# Substitutions in a nanobody against a putative acetyltransferase

The target was a putative acetyltransferase from Actinomycetes. Its site consisted mainly of one face of a helix and the loop leading into it.

Target sequence: MPTAPTPVVLEGRLVRLEPLSTAHVPALFAAGGRDEEVWRHLSAPTPQTEDDLRAIVTARLADAARGHRLPLAVLDRASTAAIGTTNLHSWDVRTGRIEIGGSWLGRRWWRTGANREAKLLLMAHAFDTLGFTEIRWRVDAANTRSRQAVTRLGARPANPAAASSASHGLLHYTLPATTWPATRTRLTADR

Starting nanobody sequence: QVQLQESGGGLVQAGGSLRLSCAASGRTSNIFIMGWYRQAPGKERELVATITRSGWAFYADSVRGRFTIARDNAKNTVYLQMNSLNPEDTAVYYCNALAYGQSRTATYDYWGQGTQVTVSS

Co-folded model of the target and the binder:
Amino acid sequence: MPTAPTPVVLEGRLVRLEPLSTAHVPALFAAGGRDEEVWRHLSAPTPQTEDDLRAIVTARLADAARGHRLPLAVLDRASTAAIGTTNLHSWDVRTGRIEIGGSWLGRRWWRTGANREAKLLLMAHAFDTLGFTEIRWRVDAANTRSRQAVTRLGARPANPAAASSASHGLLHYTLPATTWPATRTRLTADR
Amino acid sequence: QVQLQESGGGLVQAGGSLRLSCAASGRTSNIFIMGWYRQAPGKERELVATITRSGWAFYADSVRGRFTIARDNAKNTVYLQMNSLNPEDTAVYYCNALAYGQSRTATYDYWGQGTQVTVSS
């Protein structure tokens, strides 16, 4: 059986993932606050002040305290500044399923390799360290960018017929551990 | 010190509505977030909704679209409008306020005594 997530630090070449805390809020706000494009498909409204973002972080930490989420800050290693967040959540050790979500980076770090490495670190942790057998994403059908991104990782819709016709609502994408070695190779080679 | 006083709880039938209020008194100038948590018997306390001084609001998934939080900064009061209630909403609802300490990296929680909400089927 897989192991339930607990706080962890994951080190890469470009980024470091560490447990989210309120100390990250000023840098996170500088990275992605007020930026409607960063927040457009996330469940929270775009934060307009540091205190707005602190409210989001506090809610994630409350979920973490109950064992329902592992929220992580993504830090740029060069500057040590927090530049975004990602989460493990909705895991079930009996079925071997785990979800990744609530992920964002400040727009300055899009297409810099930061997101690719953050995904590599987090997916390697879930599959290789914790022993989960399936990673899932919930993606708004209207969020074409995210649908394409998870598909490039090798994830496929849980219900392909629904996904082919959907224009709104949430779609579920899955990536089984059996395809993870190919995904890992792609993510590592493109660094 | 901050004191929080909840009101508005009670018994309501499924599908009904209820409005909770929470008034803050004491050293309220340091409060930057107010909100509501709830705890059903045998369960952990969970977030329901929070609101910042600027009016930015965040909701738990289970209540989004049914509950609305609002804040009157002049009265240091937060409200929770609960619509389309179902039996799973039955809990003690606690008002919460977060206030800064000497530095903006230190925060302190304040809690009300709680108000019971019971939704009958």

On the target, the loop presented Ala44, Pro45, Thr46 and Pro47. The helix carried the charged Asp51, Asp52 and Arg54, followed by the uncharged Ala55, Ile56, Thr58 and Ala59. All three of the nanobody's complementarity-determining regions (CDRs) touched this surface. Residues are numbered sequentially along each chain, without an antibody numbering scheme.

Each step altered the baseline, meaning the best design up to that point, and was compared with it. All structures and changes in binding were computed, and none was measured.

## Step 1: Trp56Tyr

Tyrosine replaced the binder's Trp56 in CDR2, which lay against target Ala44, Pro45, Pro47, Asp52, Ala55 and Ile56 and hydrogen-bonded to the backbone of Pro45 and Thr46. Predicted affinity fell, and the baseline stood. Tyrosine kept the bond to Pro45 but lost Ala44, Thr46 and Ala55, suggesting that its smaller ring spanned the loop and helix less fully.

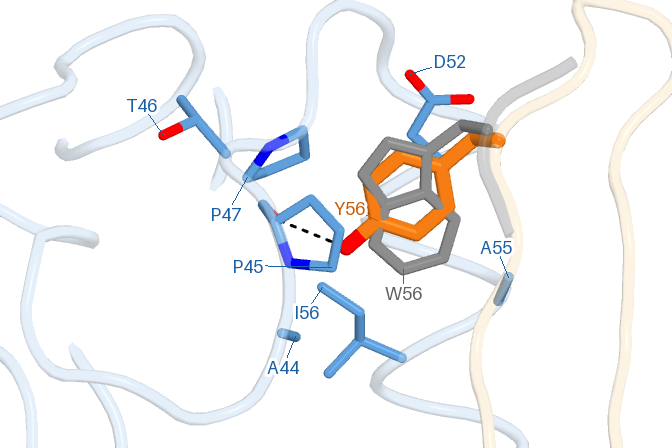
Trp56Tyr, with the old side chain gray, the new one orange and target residues, including Pro45, Thr46 and Asp52, blue. Dashes in these pictures mark polar contacts in a single prediction; the discussion ignores those that don't recur across predictions.

## Step 2: Tyr100Gln

In CDR3, Tyr100 hydrogen-bonded to target Asp51 and Arg54 and rested against Arg54. Its change to glutamine was strongly disfavored by the calculation and was dropped. The variant could not be placed reliably on the target. Glutamine can also form hydrogen bonds, so the ring's shape and reach probably mattered.

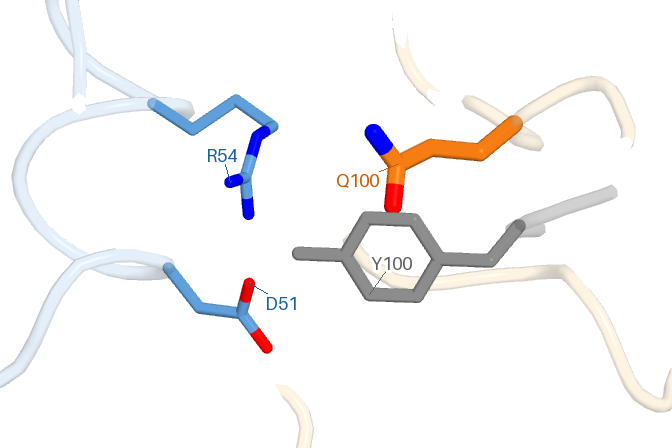
Tyr100Gln beside target Asp51 and Arg54.

## Step 3: Ile33Asp

Aspartate replaced CDR1's Ile33, which touched target Ala55. The substitution was predicted to weaken binding greatly, so isoleucine stayed. No dependable model of the complex emerged, but the cost of stripping water from a carboxylate beside a nonpolar residue is a plausible cause.

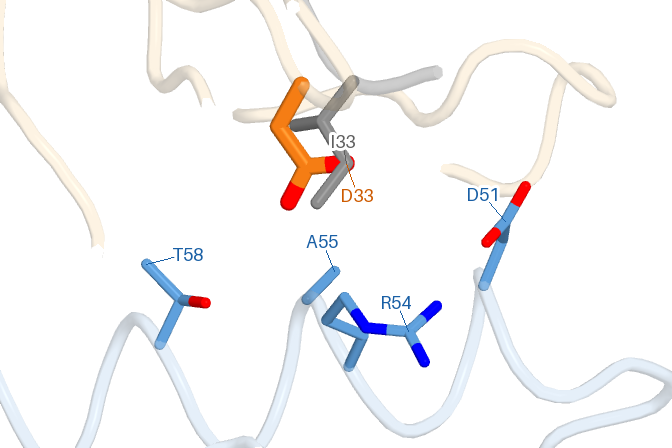
Ile33Asp with target Asp51, Arg54, Ala55 and Thr58.

## Step 4: Gln102Pro

Gln102 in CDR3, which had no consistent contact with the target, became proline. Predicted affinity rose, and the variant became the baseline.

Proline made no lasting contact either, but the binder's Arg104 lost its salt bridge to target Asp51 and no longer held its charge near the similarly charged Arg54. Proline restricts the backbone and may have steadied a suitable loop shape, with less repulsion between the arginines.

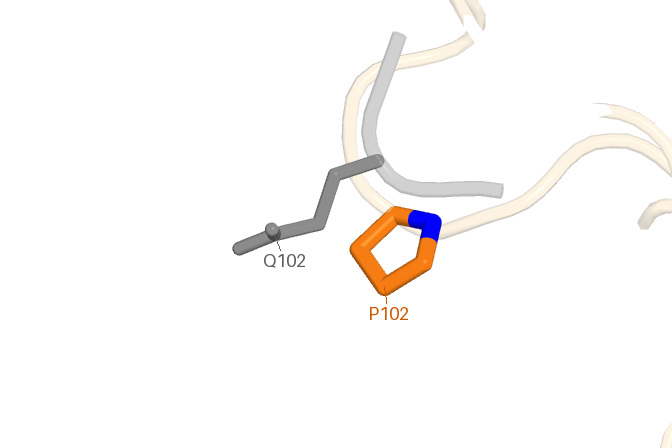
Gln102Pro, with no target residue near enough to show.

## Step 5: Tyr100Glu

Glutamate replaced the binder's Tyr100, which now both packed against and hydrogen-bonded to target Asp51 and Arg54. The variant scored far below the baseline and was discarded. Its placement was uncertain. Although glutamate could in principle pair with Arg54, it removed the ring and may have been repelled by Asp51.

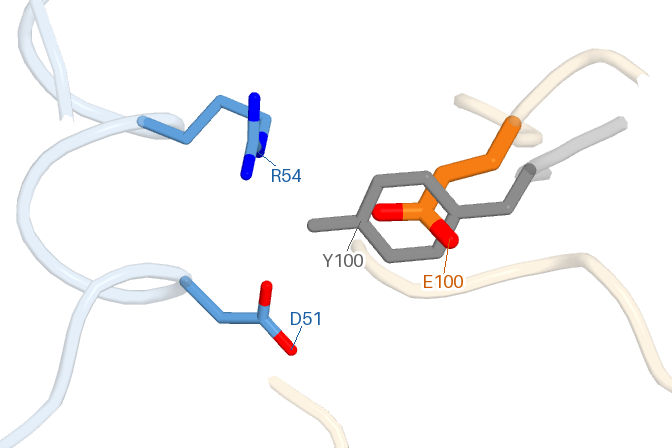
Tyr100Glu near target Asp51 and Arg54.

## Step 6: Phe32Tyr and Tyr100Phe

This pair added a hydroxyl to the binder's Phe32 and removed one from Tyr100. Both original rings lay against target Asp51 and Arg54, to which Tyr100 also hydrogen-bonded. Predicted affinity fell sharply, and neither substitution was kept. The calculation found no convincing bound arrangement. Lost hydrogen bonding at position 100, crowding at position 32, or both could have been responsible.

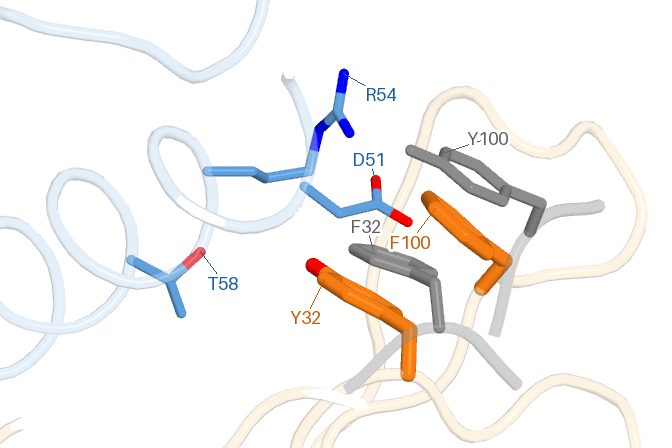
Phe32Tyr and Tyr100Phe with target Asp51, Arg54 and Thr58.

## Step 7: Ile31Leu and Ala99Ser

Ile31 in CDR1 became leucine and Ala99 in CDR3 became serine; neither had steadily touched the target. The calculation favored the pair, and both entered the baseline. The new residues also lacked stable contacts, leaving the gain unexplained. Either might have helped position its neighbor in the binder, Phe32 or Tyr100, but their effects were not separated.

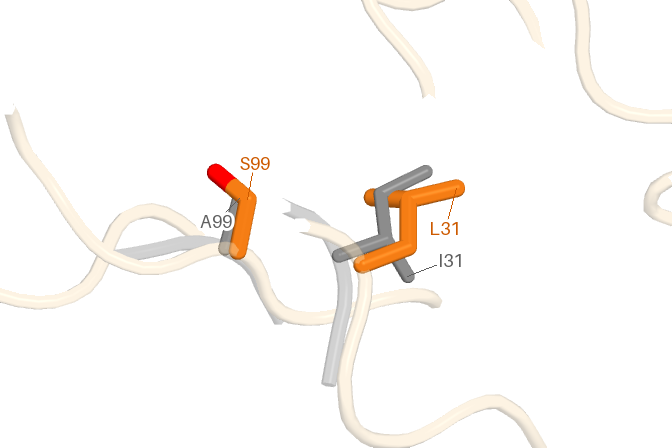
Ile31Leu and Ala99Ser, with no target residue within drawing range.

## Step 8: Phe58Asp

Aspartate took the place of CDR2's Phe58, which rested on target Ala44 and Ala59. Binding was predicted to weaken substantially, and phenylalanine was retained. The aspartate touched Ala44 and Pro45 but not Ala59. These nonpolar neighbors probably offered a charged group little compensation for the water it lost.

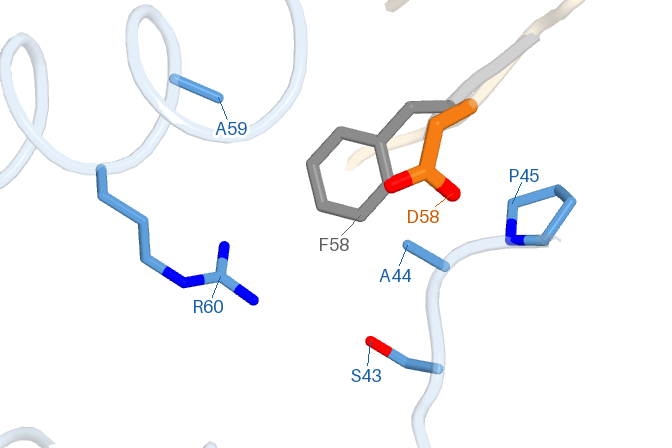
Phe58Asp among target residues including Ala44, Pro45 and Ala59.

## Step 9: Ile33Trp and Tyr100His

The binder's Ile33, against target Ala55, was enlarged to tryptophan, while Tyr100, bonded to target Asp51 and Arg54, became histidine. Together they scored far below the baseline and were set aside. No trustworthy geometry was obtained. Tryptophan may have crowded the helix, or histidine may have fallen short of tyrosine's partners.

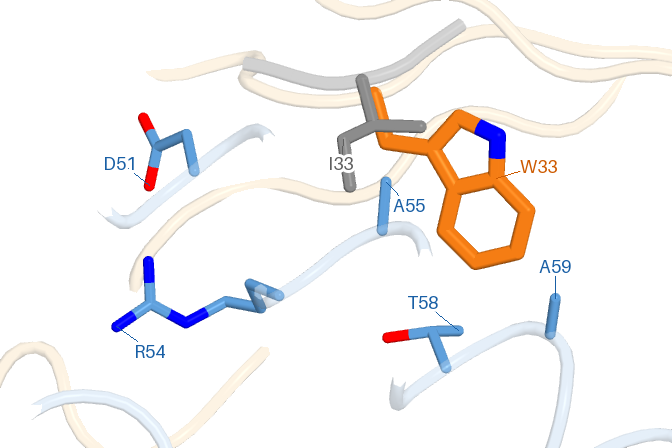
Ile33Trp facing target Asp51, Arg54, Ala55, Thr58 and Ala59.

## Step 10: Ile33Ala

The binder's Ile33, still touching target Ala55, was shortened to alanine. This was predicted to strengthen binding, and Ala33 joined the baseline.

Alanine only grazed Ala55, and the binder's Phe58 lost contact with target Ala59. The gain thus came with less packing. A small side chain may have let the surrounding residues settle against the helix with less strain.

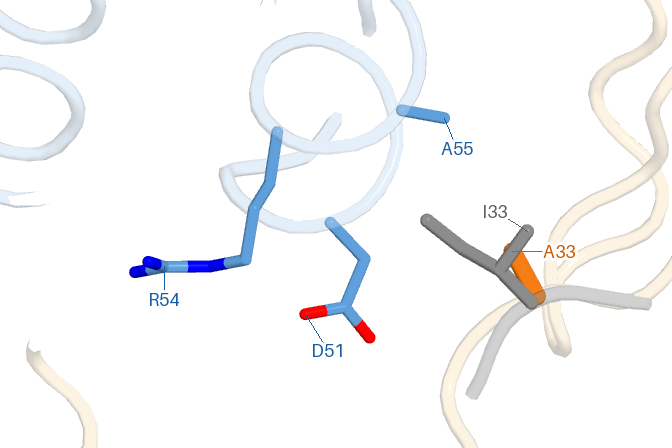
Ile33Ala beside target Asp51, Arg54 and Ala55.

## Step 11: Trp56Val

Valine replaced the binder's Trp56, which covered target Ala44, Pro45, Pro47, Asp52 and Ile56 and bonded to the loop backbone. Predicted affinity fell steeply, leaving the baseline unchanged. Valine reached only Pro45 and Asp52, without the backbone hydrogen bonds. New contacts from binder Ser54 to target Asp52 and from binder Phe58 to target Ala59 apparently could not make up for the missing indole.

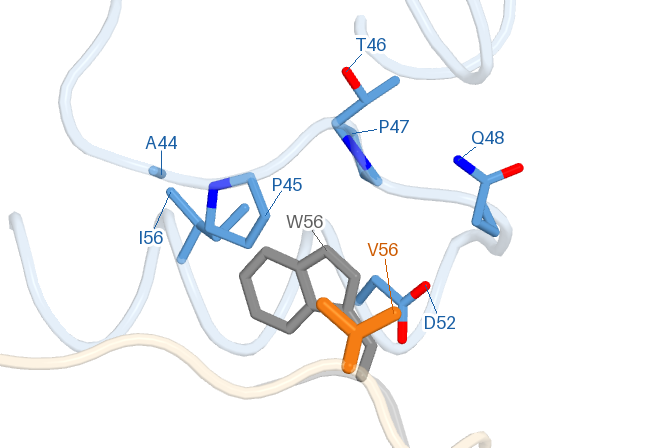
Trp56Val with the target loop from Ala44 to Gln48, plus Asp52 and Ile56.

## Step 12: Leu98Ile

Leu98 in CDR3, which leaned on target Thr58, was exchanged for its isomer isoleucine. The variant scored about level with the baseline, so leucine remained. Isoleucine preserved the Thr58 contact, although the binder's Tyr100 stopped packing against target Asp51. The position of the side-chain branch seemed to matter little.

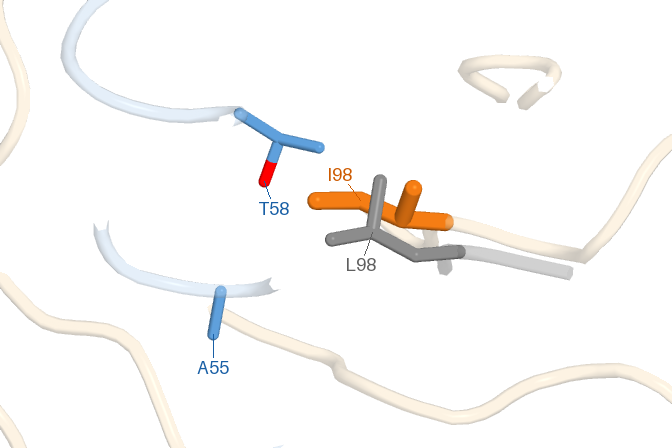
Leu98Ile near target Ala55 and Thr58.

## Step 13: Leu98Tyr

The same leucine, beside target Thr58, was next changed to tyrosine. Predicted affinity was essentially unchanged, and the substitution was not adopted. Tyrosine also met Thr58, while binder Ser54 gained a hydrogen bond to target Asp52 and binder Tyr100 lost its packing against Asp51. Position 98 appeared to have room for several shapes without rewarding extra bulk.

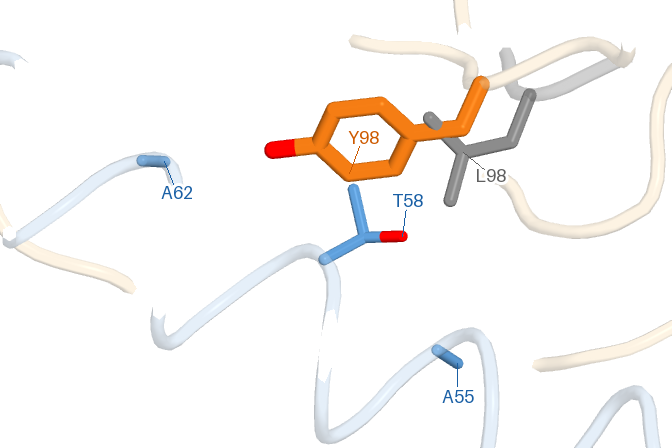
Leu98Tyr with target Ala55, Thr58 and Ala62.

## Step 14: Ala33Asp and Phe58Leu

The binder's Ala33, just brushing target Ala55, became aspartate, and Phe58, against target Ala44, became leucine. The pair was disfavored by the calculation and was not carried forward.

Asp33 formed a salt bridge with target Arg54, and Leu58 still touched Ala44. However, binder Phe32 lost target Asp51, and binder Thr52 lost both packing and hydrogen bonding with target Asp52. These losses, or the cost of burying a charge, may have outweighed the salt bridge, though neither substitution could be blamed alone.

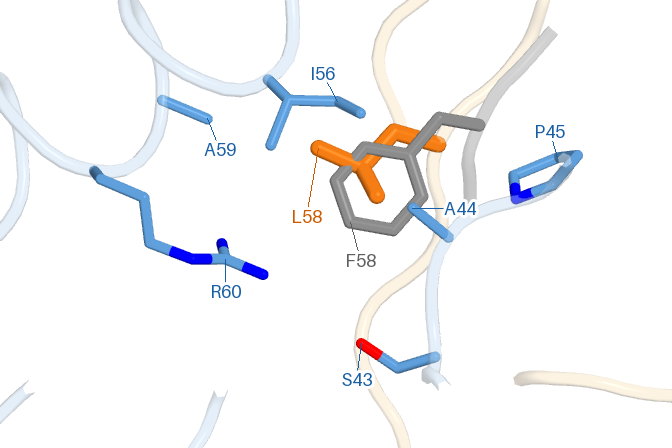
Phe58Leu among target residues including Ala44, Ile56 and Ala59.

## Step 15: Tyr100Trp

Tryptophan replaced the binder's Tyr100, which at this stage lay against target Asp51 and Arg54 and hydrogen-bonded to Asp51. Binding was predicted to weaken, so tyrosine stayed. Tryptophan kept the packing but not the hydrogen bond, suggesting that an aromatic surface supplied only part of tyrosine's contribution.

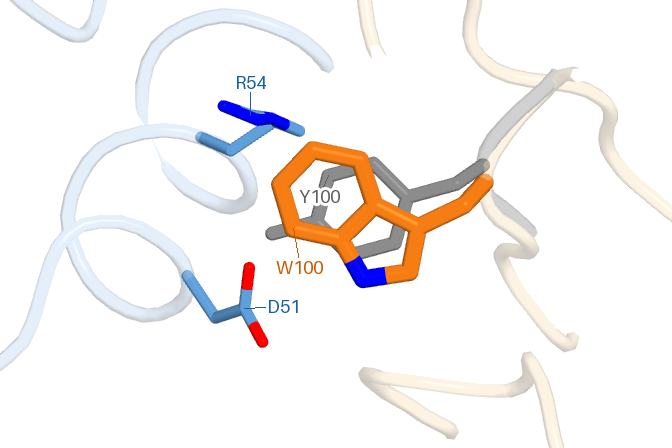
Tyr100Trp alongside target Asp51 and Arg54.

## Step 16: Ser54His and Arg104Trp

Histidine replaced the binder's Ser54, in marginal contact with target Asp52, and tryptophan replaced Arg104, whose backbone hydrogen-bonded to target Arg54. The calculation strongly disfavored the pair, and the baseline held. Without a reliable bound structure the cause remained unclear, although either new ring might have been hard to accommodate.

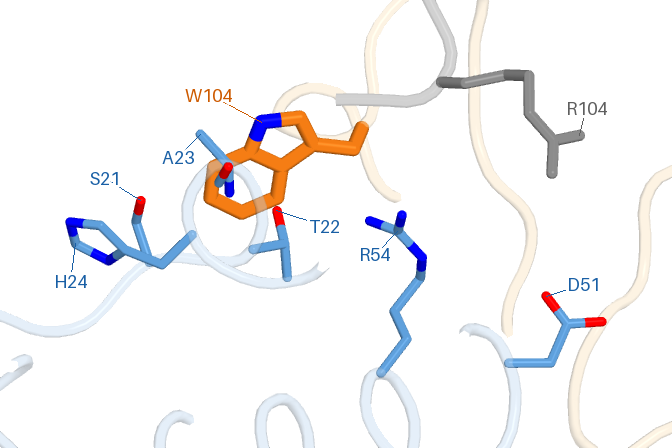
Arg104Trp, with the variant overlaid on the earlier design's pose, near target residues including Thr22, Asp51 and Arg54.

## Step 17: Trp56Asn

The binder's Trp56, spanning the target loop and the helix residues Asp52 and Ile56, became asparagine. This variant scored far below the baseline and was rejected. Asparagine hydrogen-bonded to target Asp52 and the Thr46 backbone and touched Pro45, but lost Ala44, Pro47 and Ile56. Polar bonds, even with contacts gained elsewhere, seemed a poor exchange for the broad indole surface.

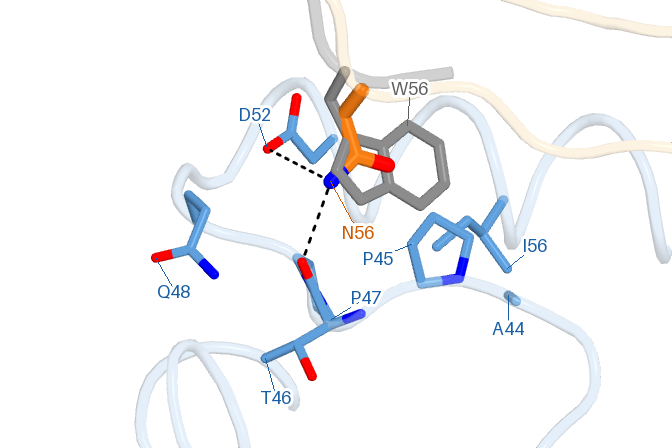
Trp56Asn with target residues including Pro45, Thr46, Pro47 and Asp52.

## Step 18: Phe58Ile and Tyr100Phe

Isoleucine replaced the binder's Phe58, against target Ala44, and phenylalanine replaced Tyr100, which touched target Asp51 and Arg54 and hydrogen-bonded to Asp51. Predicted affinity fell, and neither substitution was retained. Both positions kept their packing partners, but the hydrogen bond disappeared. This was consistent with a useful role for the tyrosine hydroxyl, although the change at position 58 may also have contributed.

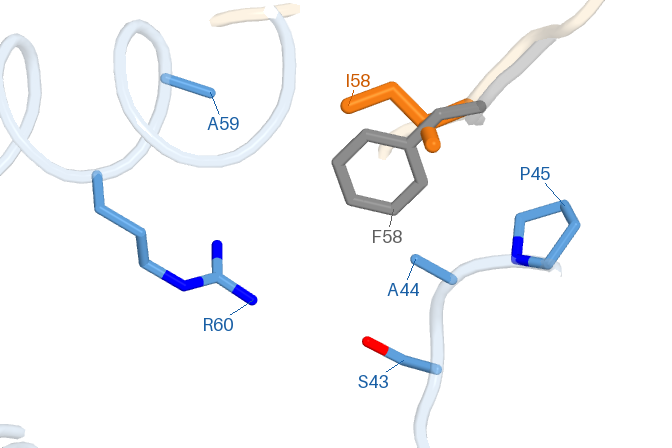
Phe58Ile near target residues including Ala44, Pro45 and Ala59.

## The resulting design: Ile31Leu, Ile33Ala, Ala99Ser and Gln102Pro

The best design was the baseline established in step 10. It carried these four substitutions and was predicted to bind far more strongly than the starting nanobody.

Final sequence: QVQLQESGGGLVQAGGSLRLSCAASGRTSNLFAMGWYRQAPGKERELVATITRSGWAFYADSVRGRFTIARDNAKNTVYLQMNSLNPEDTAVYYCNALSYGPSRTATYDYWGQGTQVTVSS

Its interface was modelled with confidence and extended beyond the central patch. Framework Glu44 touched target Arg66 and hydrogen-bonded to His68, while the backbones of binder Arg45, Arg104 and Thr105 bonded to target Arg66, Arg54 and Thr22, respectively.

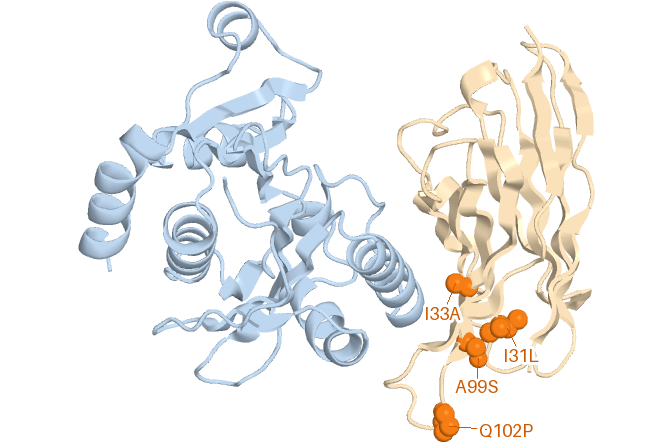
The final complex, with the target pale blue, the binder pale orange and side chains that differ from the start as orange spheres.

## What the predictions favored against this target

The predictions favored a binder built around two aromatic residues. Trp56 covered the junction of the target's loop and helix while bonding to the loop backbone, and Tyr100 combined packing against target Asp51 and Arg54 with a hydrogen bond to Asp51. Every variant that replaced either scored lower. In support, binder Phe58 lay against target Ala44, binder Phe32 against Asp51 and Arg54, and binder Thr52 against Asp52, although Phe32 was never changed alone and Thr52 was never changed.

Around these residues, the calculation preferred a small alanine at position 33, proline at 102, and Leu31 together with Ser99, while position 98 accepted leucine, isoleucine or tyrosine. The predictions argued against shrinking Trp56, giving up the ring or hydrogen bond of Tyr100, and placing acidic side chains at positions 33, 58 or 100.